# Side-chain swaps in a minibinder against a TenA family protein

Target, a TenA family transcriptional activator from Thermoprotei: MNSHITDLLRSRVNDIWYRIFNHPFVIELFNGTLPLEKFRFYVIQDYNYLITLTKCQAIIASKFEDPTTMRKILELALADVSTELENYNKLLNTLNLSFDDAIRIRPSPTNIAYMNFLLTTCTLGSPYEGLVAILPCYWTYLEIARYHVEKLRSNPIKIYRDWASIYLTPEYSGIVDSLRVIIDKASDYLMRDFDKLLNIFRQASVYEYLFWDMAYRQEQWVL

Starting minibinder, 65 residues: GPGGFSKLYYLDSLPEEESIRELMDLLKEIMKSLEDKDASGNPMSDSEQRFYNAALKEYDDLAAQ

Predicted complex (target, then binder):
């Protein structure tokens, strides 16, 4: 059906997403040439982002009246602070980082800006505006992994290859599809606000690029 | 990055050869899913077609090891 709003949104951000796919961090990760300290920087920033995403999902869920939709979103939020968090701790230990390091880290300026954008949009906007804001952090990872799939066998760094593989799984694409279906079911209604939704989707996509850029530069506070 | 840490921990815990076998099984599963989608009258997008072609080549290269 050519009236699916998430297809339309996606078609309007090709420029940003190609820059994401081709960011030096992403390229070097898939080539196996990314210095481990940059990957560690990326991973340790994720604690605060994950907590923020969980809050956003809870807020979005609270704004849906349909119990089925509410439950689907709450399941994502619950997974973030249960099994995902436990396994995040194990990944940190593999990278010679501790959970205490992740909790104590001062999120970088870019990470704070992204987290505040998500919280503000999800709190002040409609639940669909919230879903559109969080969609790129799932959907870009799927497309990044697919874009670079031919590099997996030759990548000499096991943890980088394994990382890329998780975003190819049916479980992961199922999350992307589930979020898109919720939005797309309301396409006819949401088209009245397309420009606003596109601005949100585009801005979230820019923050996905900036997150990679933050990690590549290992962004520091000046003060 | 949201999601996926459970799968990442699992894959990281596997020996190299088992991790590669999981990747081969994954590519086969994805390719079949896209083939089924296409066969059901929902054709692959250009992005999906490029991915499918790359995945088939990568699967064939891994199987040749």
């Amino acid at each position: 059906m050519n009236s699916h709003i998430t297809d339309l949104l996606r078609s309007r951000v090709n420029d940003i997403w190609y820059r994401i796919f081709n960011h030096p961090f992403v390229i070097e990760l898939f080539n196996g040439t990314l210095p481990l300290e940059k990957f560690r920087f990326y991973v340790i920033q994720d604690y605060n982002y994950l907590i923020t995403l969980t809050k956003c999902q809870a807020i979005i869920a609270s704004k849906f009246e349909d119990p089925t939709t509410m439950r689907k979103i709450l399941e994502l939020a619950l997974a973030d602070v249960s099994t995902e968090l436990e396994n995040y701790n194990k990944l940190l230990n593999t990278l010679n980082l501790s959970f205490d390091d992740a909790i104590r880290i001062r999120p970088s300026p870019t990470n704070i800006a992204y987290m505040n954008f998500l919280l503000t949009t999800c709190t002040l906007g409609s639940p669909y505006e919230g879903l559109v804001a969080i969609l790129p952090c799932y959907w870009t990872y799927l497309e990044i992994a697919r874009y670079h799939v031919e590099k997996l066998r030759s990548n000499p760094i096991k943890i980088y290859r394994d990382w890329a593989s998780i975003y190819l799984t049916p479980e992961y694409s199922g999350i992307v599809d589930s979020l898109r279906v919720i939005i797309d079911k309301a396409s006819d209604y949401l088209m009245r606000d397309f420009d606003k939704l596109l601005n949100i989707f585009r801005q979230a996509s820019v923050y996905e690029y900036l997150f990679w850029d933050m990690a590549y530069r290992q962004e520091q506070w000046v003060l | 990055g949201p999601g996926g840490f459970s799968k990442l921990y699992y894959l990281d815990s596997l020996p190299e050869e088992e991790s590669i076998r999981e990747l081969m099984d994954l590519l086969k599963e994805i390719m079949k899913s896209l083939e089924d989608k296409d066969a059901s009258g929902n054709p692959m997008s250009d992005s999906e077609q490029r991915f499918y072609n790359a995945a088939l080549k990568e699967y064939d290269d891994l199987a040749a090891q």

The binder's opening loop and first helix lie among target Asp46, Glu84, Leu91, Tyr138 and Ile166. Its second helix runs along the target from Arg161 to Pro170, and its third meets the target between Arg146 and Arg153.

All structures and outcomes here are computed predictions, untested by experiment. Each candidate is built on and compared with the template, the best design so far.

## The first helix and the acidic patch

What does arginine in place of binder Phe5 do to the strength of the complex?

Result: It is predicted to strengthen it, and this candidate becomes the template. In the first helix, Phe5 rests against target Asp46, Asn87, Tyr88 and Leu91. Arginine gives up Leu91 but forms salt bridges with target Asp46 and Glu84, a charge match that plausibly explains the gain.

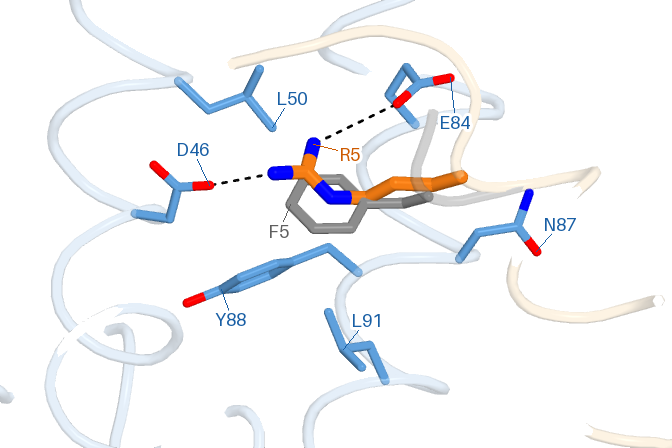
Arginine (orange) in place of Phe5 (gray), with target residues in blue, including Asp46, Glu84 and Tyr88. These views use one predicted model apiece and draw its polar contacts as dashes; the text follows the consensus of the predictions, so the two can differ.

## The second and third helices

Does alanine in place of binder Glu29 help, hurt or make no difference?

Result: It hurts predicted binding greatly. Glu29, in the second helix, only grazes target Pro170, and alanine makes no lasting contact. So small a contact change does not explain the loss.

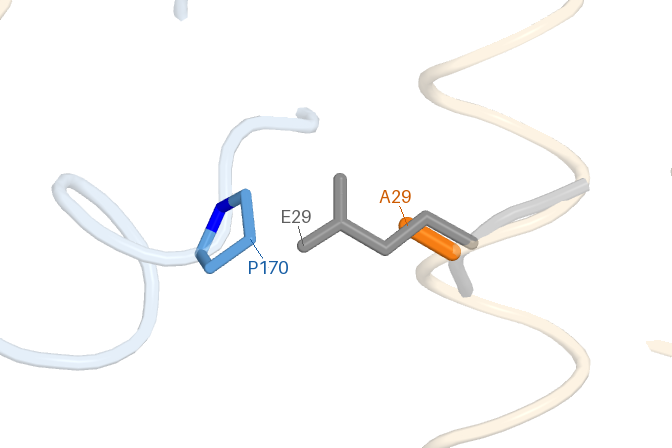
Alanine in place of Glu29, with target Pro170.

Might leucine in place of binder Glu58 be expected to give poorer binding?

Result: Yes, far poorer binding is expected. From the third helix, Glu58 lies against target Glu150 and forms a salt bridge with target Arg153. Leucine cannot pair charges, which may matter on this template, but the candidate cannot be placed reliably on the target.

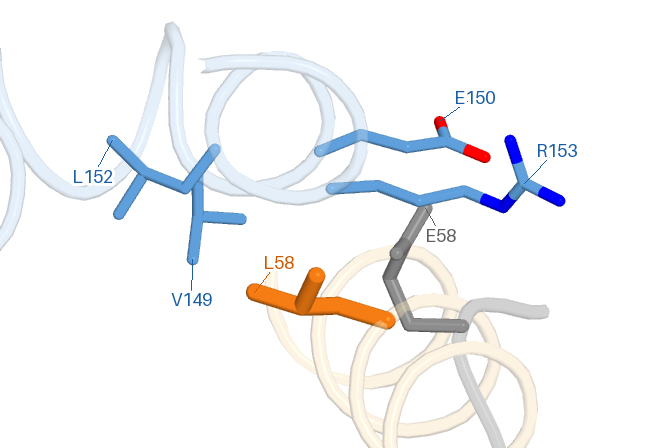
Leucine in place of Glu58, with target Val149, Glu150, Leu152 and Arg153.

Does lysine in place of binder Ile20 make the association less stable?

Result: Yes, the modelled association is much less stable. Ile20, in the second helix, leans on target Arg161. Lysine could bring two positive charges together, though no dependable bound structure is available to show this.

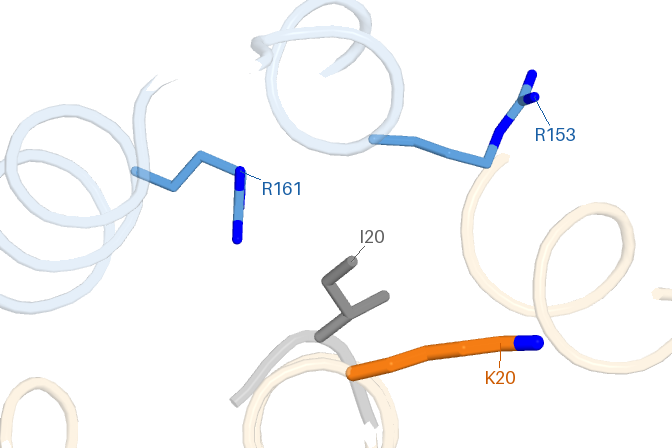
Lysine in place of Ile20, with target Arg153 and Arg161.

## The loops and the end of the first helix

What happens to target engagement with serine in place of binder Pro2 and glutamate in place of Pro15?

Result: Much weaker engagement is predicted. Both prolines sit in loops, where Pro2 nestles against target Leu53 and Tyr138 and Pro15 skims target Lys158. Lost nonpolar contact or looser loops could be responsible, but the new arrangement is uncertain and neither swap is tested alone.

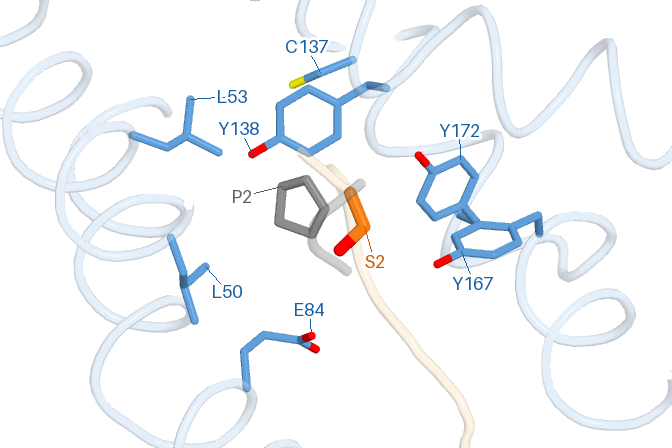
Serine in place of Pro2, overlaid on the template's pose, with target residues including Leu53 and Tyr138.

How does serine in place of binder Asp12 affect the strength of the complex?

Result: It weakens the modelled complex. Serine keeps the backbone hydrogen bond to target Lys158, adds one to target Asp162 and removes a like charge beside it. However, the hydrogen bond to target Thr94 goes, as does some second-helix packing against target Arg161 and Arg153. These losses may outweigh the gains.

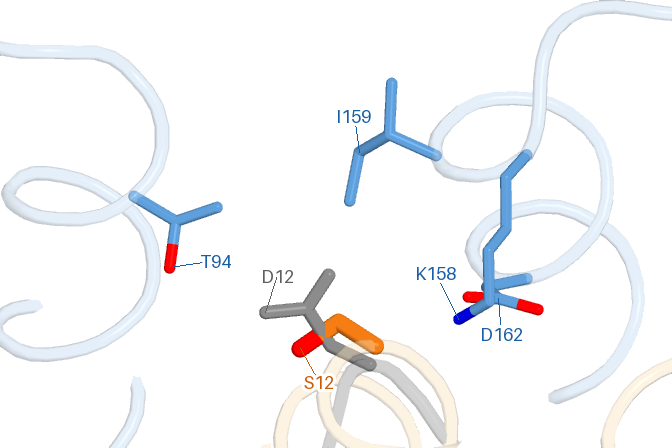
Serine in place of Asp12, with target Thr94, Lys158, Ile159 and Asp162.

## Along the target from Lys158 to Pro170

How does isoleucine in place of binder Leu26 rate: helpful, harmful or neutral?

Result: It is predicted to help, and Ile26 joins Arg5 in the template. At this second-helix position, both side chains touch target Leu168 and Thr169, but isoleucine also reaches target Ser165. Branching nearer the backbone may fit this surface better. Binder Ser19 also gains a hydrogen bond to target Asp162.

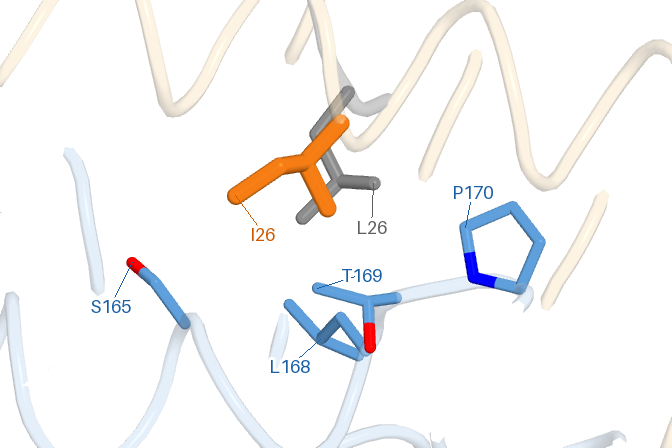
Isoleucine in place of Leu26, with target Ser165, Leu168, Thr169 and Pro170.

Might binding be poorer with isoleucine in place of binder Leu11 and alanine in place of Glu29?

Result: No, similar binding is expected, and the template stays. In the first helix, isoleucine preserves leucine's contact with target Asp162 and its backbone hydrogen bond to target Lys158. Alanine still touches target Pro170 and removes a negative charge near target Glu171. Its earlier penalty is not seen here, perhaps owing to Ile26 or the accompanying swap.

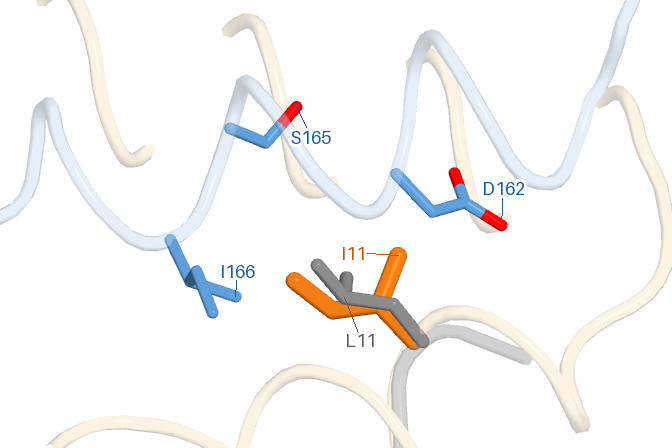
Isoleucine in place of Leu11, with target Asp162, Ser165 and Ile166.

Is the association less stable with isoleucine in place of binder Leu14?

Result: No, computed stability is about the same, and the template keeps leucine. Either residue in this loop hydrogen-bonds to target Lys158 through its backbone, which may be why reshaping the side chain matters little.

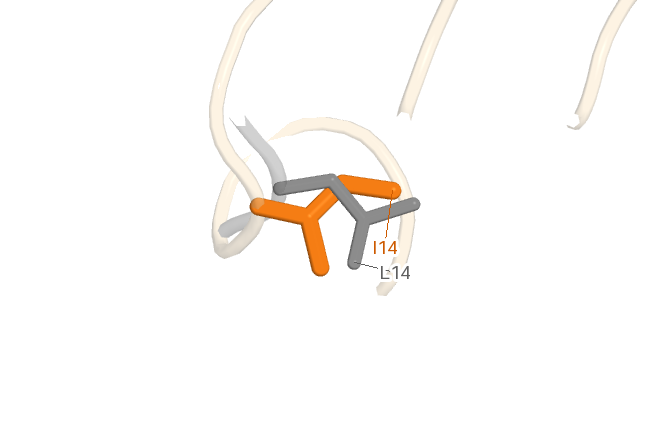
Isoleucine in place of Leu14, with no target residue near enough to draw.

What follows for target engagement from phenylalanine in place of binder Leu8 and lysine in place of Glu48?

Result: Engagement is predicted to be far weaker. Leu8, in the first helix, sits among target Leu91, Asp162, Trp163 and Ile166; phenylalanine keeps these neighbours and adds target Ile159. Glu48, in the third helix, brushes target Arg146, while lysine finds no stable partner. Crowding by the ring or repulsion from Arg146 is possible, but the two swaps cannot be separated.

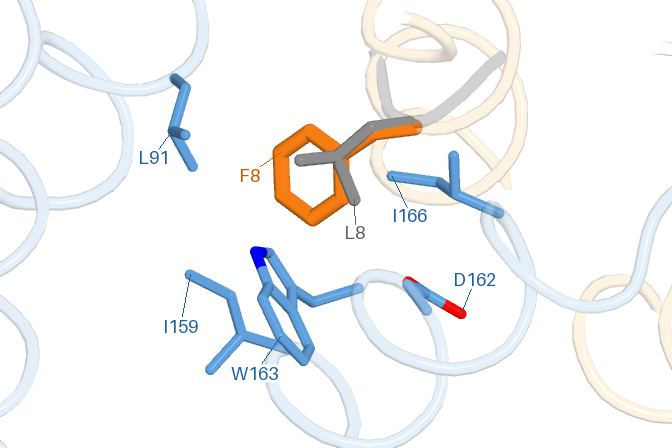
Phenylalanine in place of Leu8, with target residues including Leu91, Ile159 and Trp163.

## The third helix

What do tyrosine in place of binder Phe51 and glycine in place of Glu58 do to the strength of the complex?

Result: They are predicted to weaken it sharply. Tyrosine retains the ring's contacts with target Arg146 and Val149 but loses target Leu168. Glycine gives up packing against target Glu150 and a hydrogen bond to the backbone of target Arg153, which it scarcely reaches. Glycine also tends to destabilize helices, so either swap could contribute.

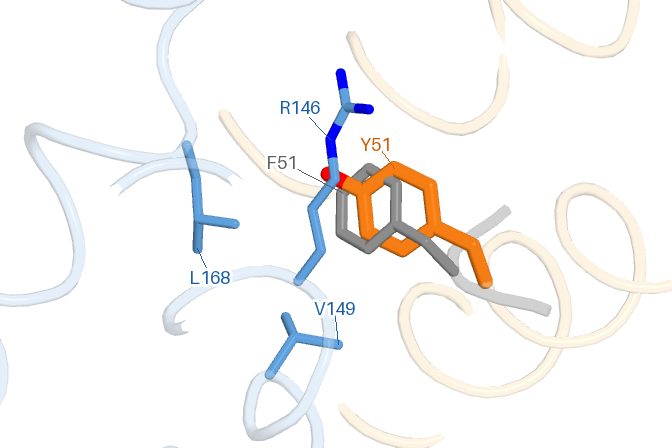
Tyrosine in place of Phe51, with target Arg146, Val149 and Leu168.

Is arginine in place of binder Glu58 helpful, harmful or neutral?

Result: It is very harmful to predicted binding. Arginine stays against target Glu150 and hydrogen-bonds to its backbone, but loses glutamate's contacts with target Arg153. Binder Asp61 also loses its salt bridge to Arg153, suggesting that the added positive charge repels that residue.

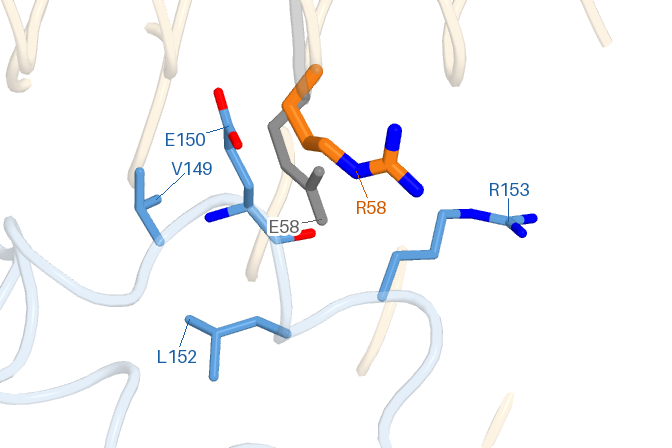
Arginine in place of Glu58, with target Val149, Glu150, Leu152 and Arg153.

## The first and second helices

Might phenylalanine in place of binder Arg5, together with serine in place of Asp12, give poorer binding?

Result: No, better binding is expected, and both swaps enter the template. Phenylalanine trades the salt bridges to target Asp46 and Glu84 for nonpolar contact with target Leu50 and Leu91. Serine loses target Thr94 and Ile159 but removes the like charge near target Asp162. Each residue fared worse in an earlier single comparison, so their value seems to depend on each other or on Ile26; the contacts do not settle which.

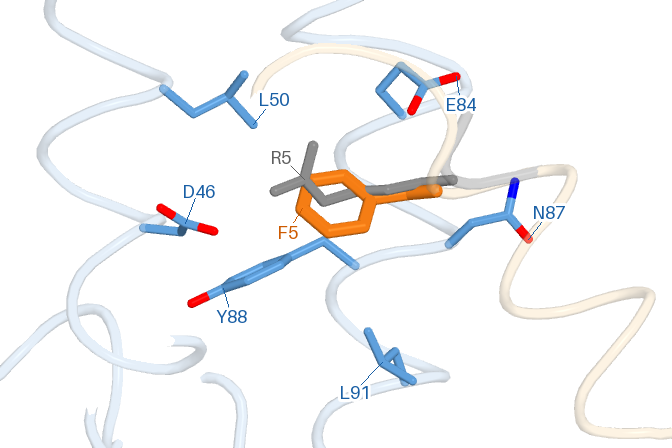
Phenylalanine in place of Arg5, with target residues including Asp46, Leu50, Glu84 and Leu91.

Does arginine in place of binder Ile26 destabilize the association?

Result: Yes, predicted stability falls steeply. Isoleucine spans target Ser165, Leu168 and Thr169, whereas arginine touches only Thr169. A long, charged side chain seems poorly suited to covering this patch.

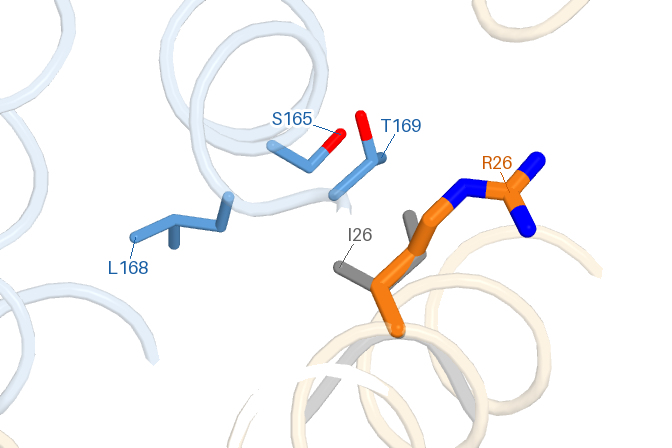
Arginine in place of Ile26, with target Ser165, Leu168 and Thr169.

## The target surface around Val149 and Arg153

What is the outlook for engagement with serine in place of binder Phe51 and aspartate in place of Glu58?

Result: Much weaker engagement is predicted. Phe51 covers target Arg146, Val149 and Leu168, while Glu58 reaches target Val149, Glu150 and Arg153. The shorter replacements may leave this surface uncovered, but the candidate has no trustworthy placement and neither swap can be singled out.

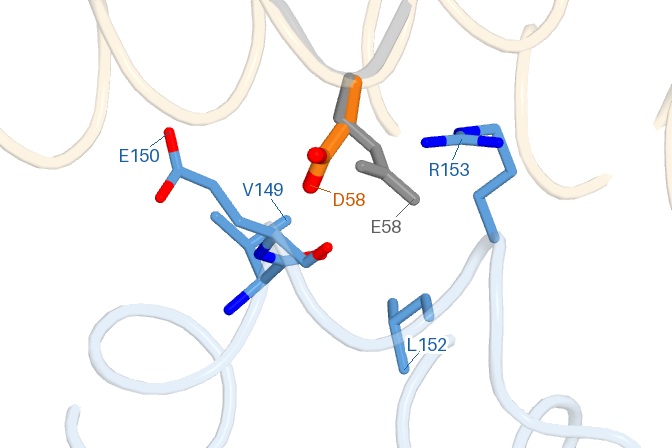
Aspartate in place of Glu58, overlaid on the template's pose, with target Val149, Glu150, Leu152 and Arg153.

On the current template, what does leucine in place of binder Glu58 do to the strength of the complex?

Result: It strengthens the modelled complex and is kept. Leucine gives up target Glu150 and the hydrogen bond to target Arg153's backbone, and settles against target Val149, Leu152 and Arg153. Nonpolar packing plausibly repays the loss. The same swap fared far worse alongside binder Arg5, Asp12 and Leu26, so its effect depends on the rest of the binder.

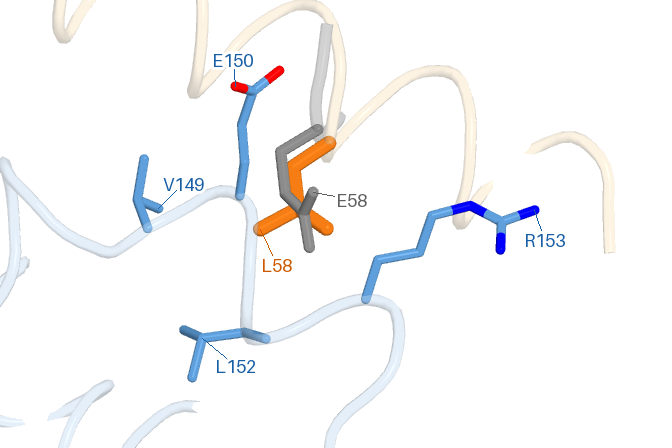
Leucine in place of Glu58, with target Val149, Glu150, Leu152 and Arg153.

## The whole interface

The best design overall carries Ser12, Ile26 and Leu58, with phenylalanine at position 5 as at the start. It is predicted to bind far better than the starting design.

Its sequence: GPGGFSKLYYLSSLPEEESIRELMDILKEIMKSLEDKDASGNPMSDSEQRFYNAALKLYDDLAAQ

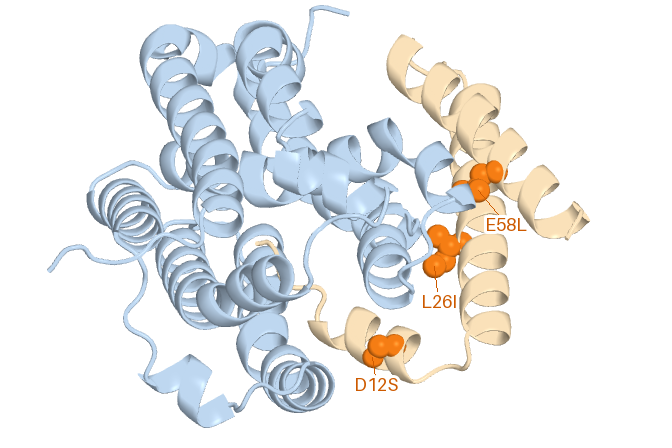
The final complex, with the target pale blue, the binder pale orange and side chains that differ from the start as orange spheres.

The predictions favor nonpolar anchors on all three binder helices. Phe5 and Leu8 gather around target Leu91, the branched Ile26 covers target Ser165, Leu168 and Thr169, and the aromatic Phe51 joins Leu58 around target Val149. In the opening loop, Pro2 lies against target tyrosines. Support for Pro2, Leu8 and Phe51 is less direct, since they change only in paired swaps.

Polar contacts surround these anchors. Binder Glu16 and Asp61 pair with target Arg161 and Arg153, while binder positions 11, 12 and 14 hold target Lys158 through the backbone. Leucine or isoleucine appears to serve at 11 and 14. The choices between arginine and phenylalanine at 5, aspartate and serine at 12, glutamate and alanine at 29, and glutamate and leucine at 58 are best judged in combination.

The predictions favor avoiding positive charge at binder positions 20, 26 and 58, removing the prolines at 2 and 15 together, or shortening both 51 and 58.